Designing a minibinder for ribosomal protein bS18

The target surface covered by this binder is a patchwork of loops and short helical stretches, with aromatic and aliphatic side chains set among many charged ones. It belongs to small ribosomal subunit protein bS18 from Dictyoglomus turgidum, and the binder is a helical protein of 94 residues. All structures and binding effects here come from computer prediction, not from experiment.

Target sequence: MSNEKASTKAPKFAYPSKKKYCIFCSEKIDYIDYKNVERLKRFMTEKGKIIPRRISGNCARHQRQLSTAIKRARYMALLPYVVK

Starting binder: SEEEQLIRMIAHVVHSGDKKVLNALSREGGGDLVNLIESILKKYPELSEEDRAELREAAEQFRKPDISKASAMRALMALYRNLTIAAEIEDENQ

The two are predicted to dock like this:
């Protein structure tokens, strides 16, 4: 039986636990343009749904802009609606 | 949670192409990536056999000590794709 204090090994990979991972914040994008279809597609699933924040890492503000932009692009026939 | 942070890091690499973070994640975080894949395979029986095979292949790649950057990116994109599928399954179950 070990009588050494329980040593917590350093994590193999130290995650920056407090850093925000919103790509739009990192790139300092203030406005998400609905006409930039290739950018919007990167935040949609193969079925055409919008990827939720818990997966994409987007902040709340940019996620709302992204959702608005995707919905507008769908209305303008630049992107498909959800596929079942 | 640590899983949520790992997912955010994966998303960051996939969306930005940050090669420094890719290399660090794949060479130092490979075990965490394998554990995440195994969690997905266990949690989501709804995944197709094709998606499950893709995840298993990605896990094999992350186990390699000398994975190339190209292979690491492909495996990470495969993992990210399946994370988005898992999120859809969660939405459908609500």

Edits always refer to the binder. Each variant is made from and compared with the parent sequence, the best design up to that point.

Is predicted binding lost with R8H/A11Y/E90L?

Prediction: Yes, it declines sharply. In the parent, Arg8 and Ala11 of helix 1 rest against target Tyr21 and Ser56 respectively, while Glu90 of helix 4 grazes target Arg54. The variant has no reliable placement on the target. Tyrosine may be too large for the alanine's space, but the edits cannot be separated.

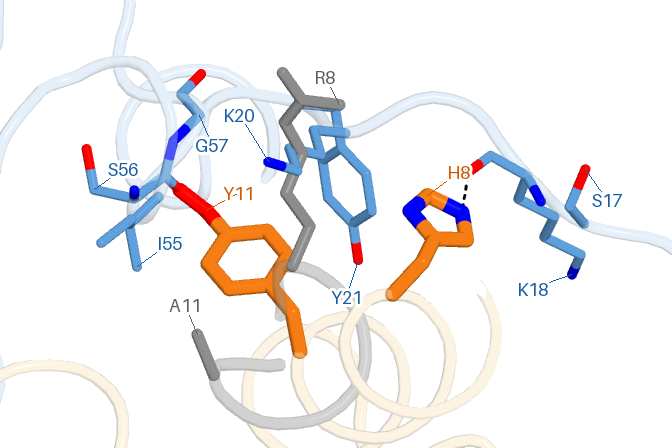
R8H and A11Y near target Tyr21 and Ser56, with old side chains gray, new ones orange and target residues blue. Here and below, any dashes link polar atoms that lie close in one sampled model; some don't hold up in repeat predictions, and the text doesn't count them.

Should I expect R8W/H15T/S16V to boost binding?

Prediction: No, expect little change. Along helix 1, Trp8 keeps the contact with target Tyr21, adds Lys20 and hydrogen-bonds to the Ser56 backbone. Thr15 still meets target Arg42 and Phe43 but gives up the backbone hydrogen bond to Arg42 and the contact with Ile23, against which Val16 now settles. Gains and losses may cancel, and the parent stays.

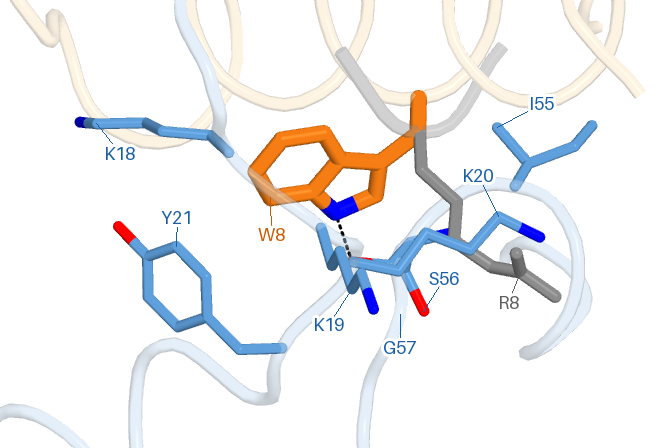
R8W beside target Lys20, Tyr21 and Ser56.

Is L6R/A11R expected to increase the affinity of the binder for the target?

Prediction: No; a large decrease is expected. Binder Leu6 lies against target Tyr15 and Ala11 against target Ser56, and with arginine at both the complex becomes uncertain. Long, cationic side chains plausibly suit neither these close contacts nor so basic a target.

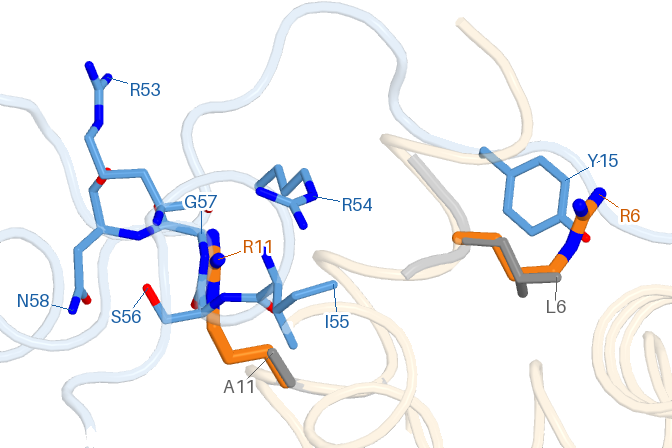
L6R and A11R laid onto the parent's pose, near target Tyr15 and Ser56.

Is the A11V/L25V variant predicted to be a stronger or weaker binder than the parent sequence?

Prediction: Weaker. No dependable binding arrangement emerges. Valine adds bulk where binder Ala11 meets target Ser56, and shortens the reach of Leu25, in helix 2, toward target Phe13. Its branching also suits helices less well, so either edit could be responsible.

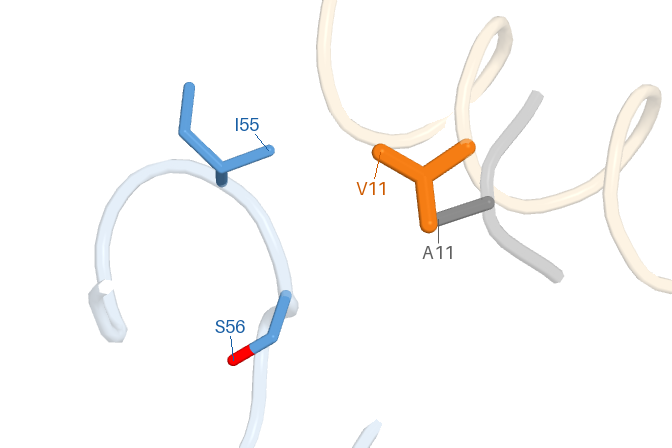
A11V beside target Ile55 and Ser56.

Would you estimate that D91E improves, impairs or maintains binding?

Prediction: Likely impairs it severely. Asp91, in helix 4 of the binder, has no consistent partner on the target at this stage, and glutamate keeps its charge. Yet the variant cannot be placed with confidence, a result the contacts do not explain.

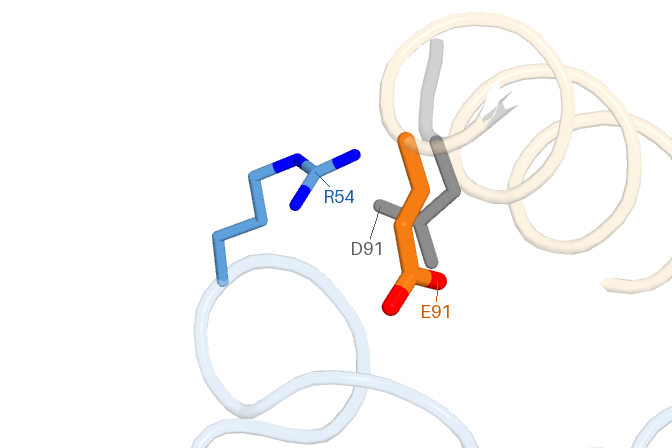
D91E laid onto the parent's pose, near target Arg54.

Is predicted binding lost with L25V/D32W/Y80N?

Prediction: Yes, it falls steeply. The parent's Leu25 touches target Phe13, its Asp32 hydrogen-bonds to target Tyr15, and its Tyr80 covers target Ile55. The edits remove the hydrogen-bonding carboxylate and shrink nonpolar surfaces on helices 2 and 4. Any of these could account for the lack of a well-defined complex.

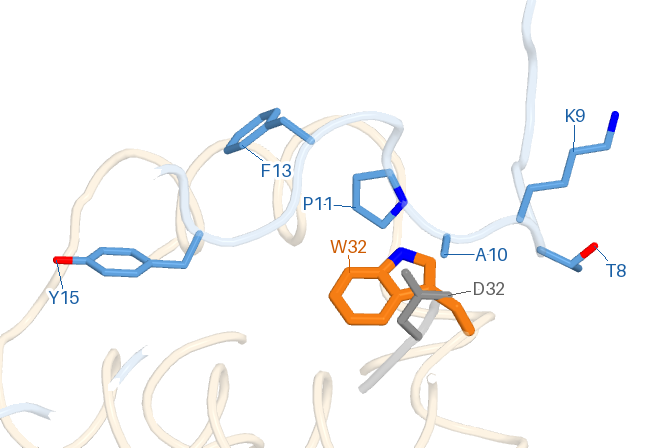
D32W near target Phe13 and Tyr15.

Should I expect A24E/E92D to boost binding?

Prediction: Yes, a boost is likely. Binder Glu24 only brushes target Phe13, which alanine pressed against, and at the end of helix 4 Asp92 forms a salt bridge with target Lys49 where glutamate paired with Lys47. Binder Ala87 also loses contact with target Ile55. The new pairing or the added negative charge may help against this basic target, though neither edit is tested alone. Both are carried forward.

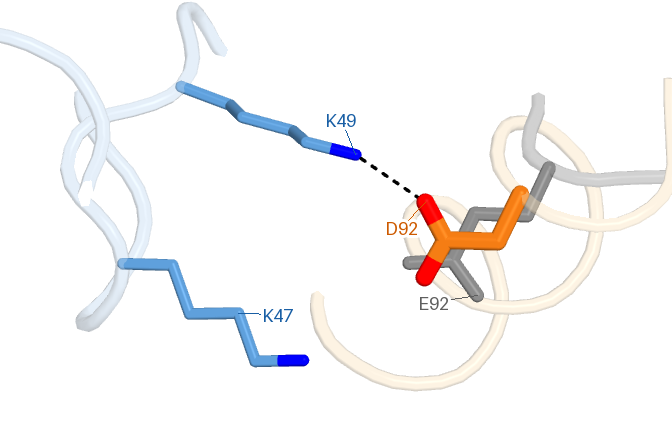
E92D with target Lys47 and Lys49.

Is H15I/D32K expected to increase the affinity of the binder for the target?

Prediction: No; a large decrease is expected. Like histidine, binder Ile15 contacts target Ile23 and Phe43 and has a backbone hydrogen bond with Arg42. Binder Asp32 now only skims target Tyr15, and lysine does little more, also skimming Phe13. Binder Leu83 loses target Ile55. These modest shifts hardly explain the drop, though reversing a charge near a lysine-rich target may contribute.

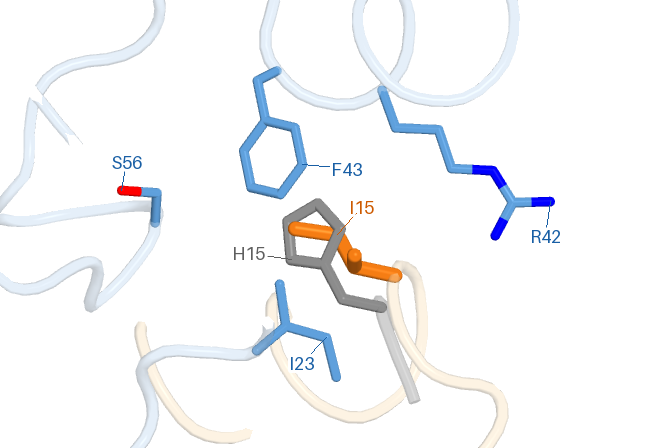
H15I among target Ile23, Arg42 and Phe43.

Is the H15W/Y80N variant predicted to be a stronger or weaker binder than the parent sequence?

Prediction: Much weaker. Its position on the target is unresolved. Tryptophan may crowd the site that binder His15 occupies between target Ile23 and Phe43, while asparagine removes the ring that binder Tyr80 lays over target Ile55. Both variants containing Y80N fare badly, but each carries other edits.

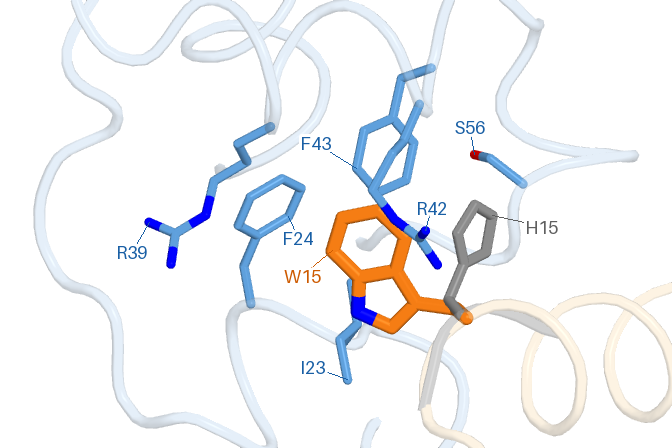
H15W laid onto the parent's pose, near target Ile23, Arg42 and Phe43.

Would you estimate that L83F improves, impairs or maintains binding?

Prediction: Likely impairs it greatly. Leu83, in helix 4 of the binder, nestles against target Ile55, and phenylalanine leaves no convincing complex. Both side chains are hydrophobic, so the likely problem is shape, with a broad, rigid ring fitting poorly where leucine sits.

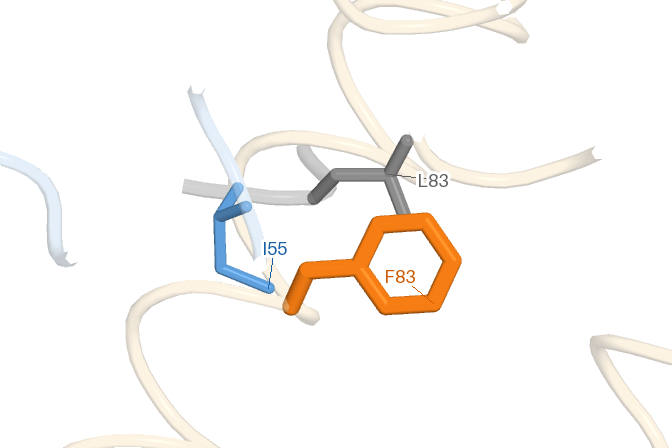
L83F beside target Ile55.

Is predicted binding lost with D32N/R81A?

Prediction: Yes, it declines heavily. Binder Arg81 in helix 4 lies along target Glu46 and forms a salt bridge with it, which alanine cannot do, while asparagine neutralizes binder Asp32 at the fringe of target Tyr15. No trustworthy pose results. The missing salt bridge is the more obvious suspect, but it is not isolated.

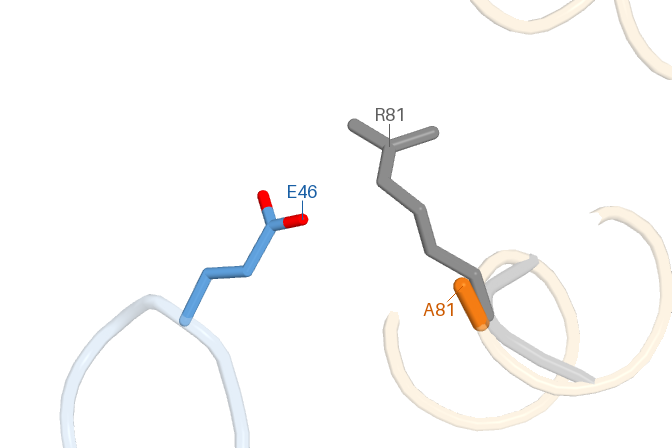
R81A laid onto the parent's pose, opposite target Glu46.

Should I expect I7A to boost binding?

Prediction: No, expect a steep decline. Binder Ile7 reaches from helix 1 to target Ile55, joining Tyr80 and Leu83 from helix 4. With alanine the binder finds no settled position, probably because a methyl group leaves a gap in this hydrophobic cluster.

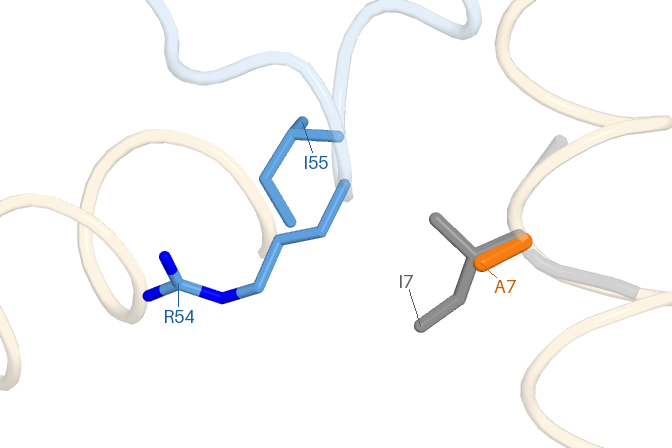
I7A laid onto the parent's pose, near target Arg54 and Ile55.

Is G29H/D32A expected to increase the affinity of the binder for the target?

Prediction: No; essentially no change is expected. In helix 2, His29 leans on target Phe13, which glycine scarcely reached, and Ala32 has no steady partner. Binder Leu25 and Glu28 lose Phe13, and Leu6 loses target Tyr15, so the new contact may simply replace others. Asp32 appears dispensable in this setting, and the parent stays.

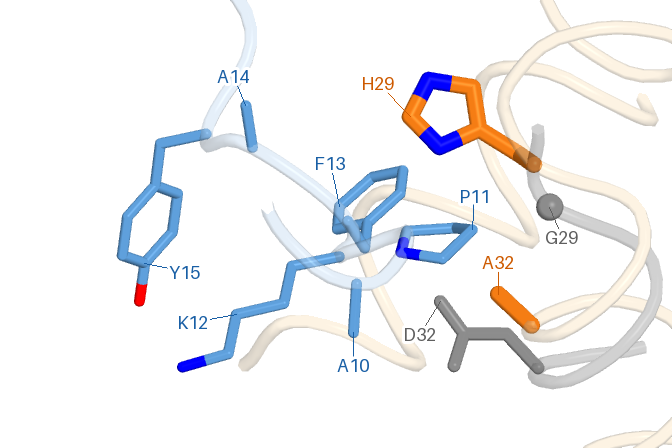
G29H and D32A near target Phe13 and Tyr15.

Is the M9F/S16M/A87I variant predicted to be a stronger or weaker binder than the parent sequence?

Prediction: Much weaker. Binder Phe9 keeps methionine's contacts with target Phe13, Tyr15 and Pro16. Binder Met16 engages target Ile23, and Ile87 adds target Ile55 to its Pro52 contact. Meanwhile binder Leu83 loses Ile55 and Gln5 loses Tyr15, although new hydrogen bonds appear elsewhere. The larger side chains may displace well-fitted neighbors, but the contacts do not clearly explain so large a drop.

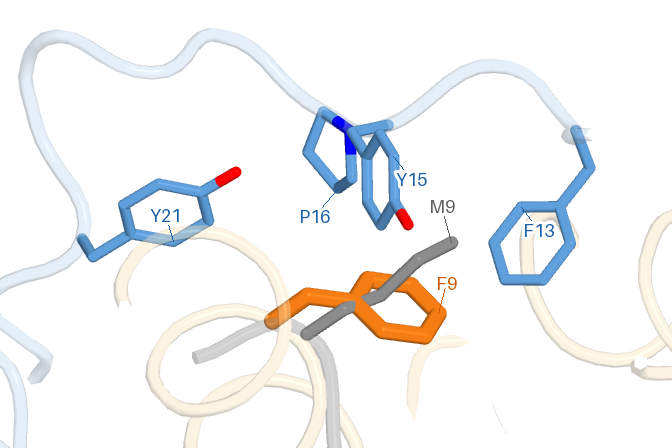
M9F among target Phe13, Tyr15, Pro16 and Tyr21.

Would you estimate that G29A improves, impairs or maintains binding?

Prediction: Likely improves it. Binder Ala29 sets a methyl group against target Phe13, where glycine offered almost nothing. Binder Leu25 loses that ring, but Gln5 gains contact with target Pro16 and hydrogen bonds to the backbone of Pro16 and Lys19. Alanine may steady helix 2 while filling a small space. Histidine also reached Phe13, without net gain when paired with D32A, so a compact side chain may matter. G29A is carried forward.

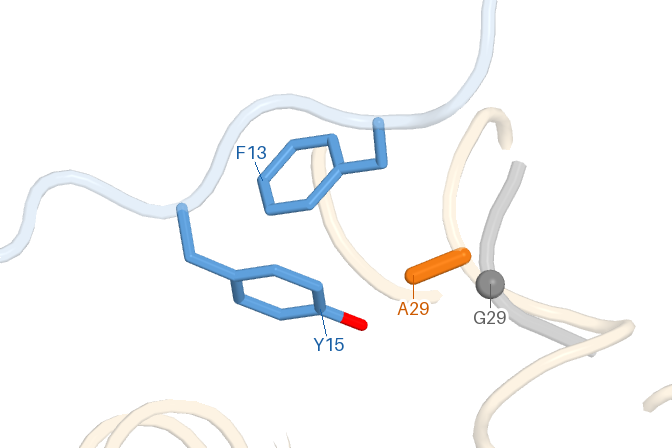
G29A beside target Phe13 and Tyr15.

Is predicted binding lost with E2D/H12F/E90D?

Prediction: No, it is gained. In helix 1, Asp2 stays against target Tyr15 but loses glutamate's salt bridge to target Lys12. Binder Phe12 extends histidine's contact with target Tyr21 to Ile23 and Ser26, as suits a larger nonpolar ring. In helix 4, Asp90 forms a salt bridge with target Arg54, which glutamate only grazed. The ring and the new charge pair are both plausible contributors, and all three edits are carried forward.

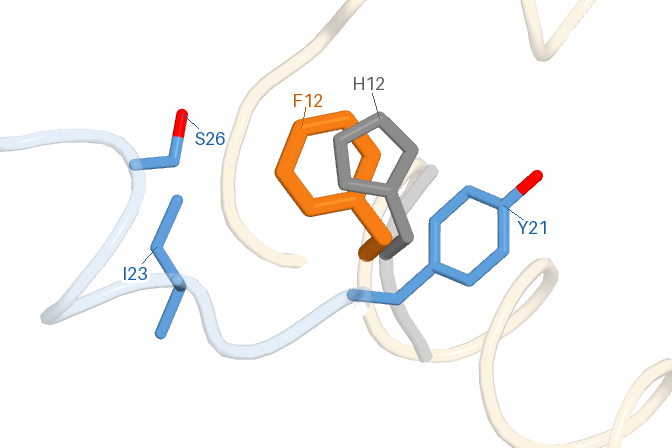
H12F with target Tyr21, Ile23 and Ser26.

Should I expect A11S/R81F/D91N to boost binding?

Prediction: No, expect a large decline. In this parent, binder Arg81 pairs with target Glu46 and binder Asp91 with target Lys49, and the edits remove the charges behind those salt bridges. Serine also adds a hydroxyl where binder Ala11 meets target Ser56. The modelled complex is unreliable, and no single edit can be blamed.

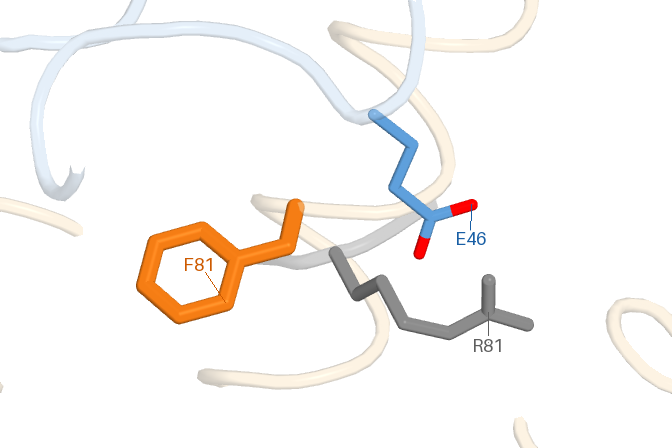
R81F laid onto the parent's pose, opposite target Glu46.

The best design overall is E2D/H12F/A24E/G29A/E90D/E92D. It is predicted to bind far better than the starting binder, with a confidently modelled interface.

Final binder: SDEEQLIRMIAFVVHSGDKKVLNELSREAGGDLVNLIESILKKYPELSEEDRAELREAAEQFRKPDISKASAMRALMALYRNLTIAAEIDDDNQ

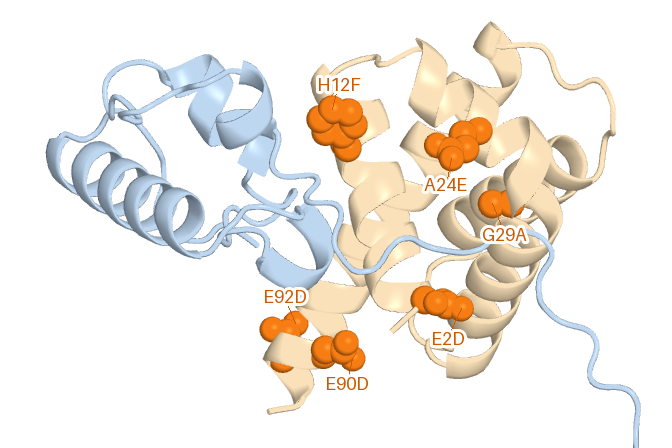
The whole final complex, with the target pale blue, the binder pale orange and side chains that differ from the start as orange spheres.

The predictions favor a closely fitted hydrophobic cluster around target Ile55, made of binder Ile7, Tyr80 and Leu83. Single edits warn against shrinking Ile7 to alanine or enlarging Leu83 to phenylalanine. Next door, target Ser56 seems best met by Ala11, since every variant replacing it does worse, though always with other edits present.

Along the target's aromatic stretch, the predictions favor Ala29 against Phe13, with binder Leu6 and Met9 covering Tyr15 and Gln5 hydrogen-bonding to the nearby backbone. The best design also sets Phe12 across target Tyr21 and Ile23, and keeps His15 against target Ile23, Arg42 and Phe43.

At the charged end of the interface, the predictions favor binder Arg81 opposite target Glu46, Glu88 hydrogen-bonded to target Thr45, and short acidic side chains at binder positions 90 to 92 facing target Arg54, Lys47 and Lys49. They argue against removing these salt bridges, lengthening Asp91, introducing positive charge near the target's basic residues, or adding bulk merely to make more contacts.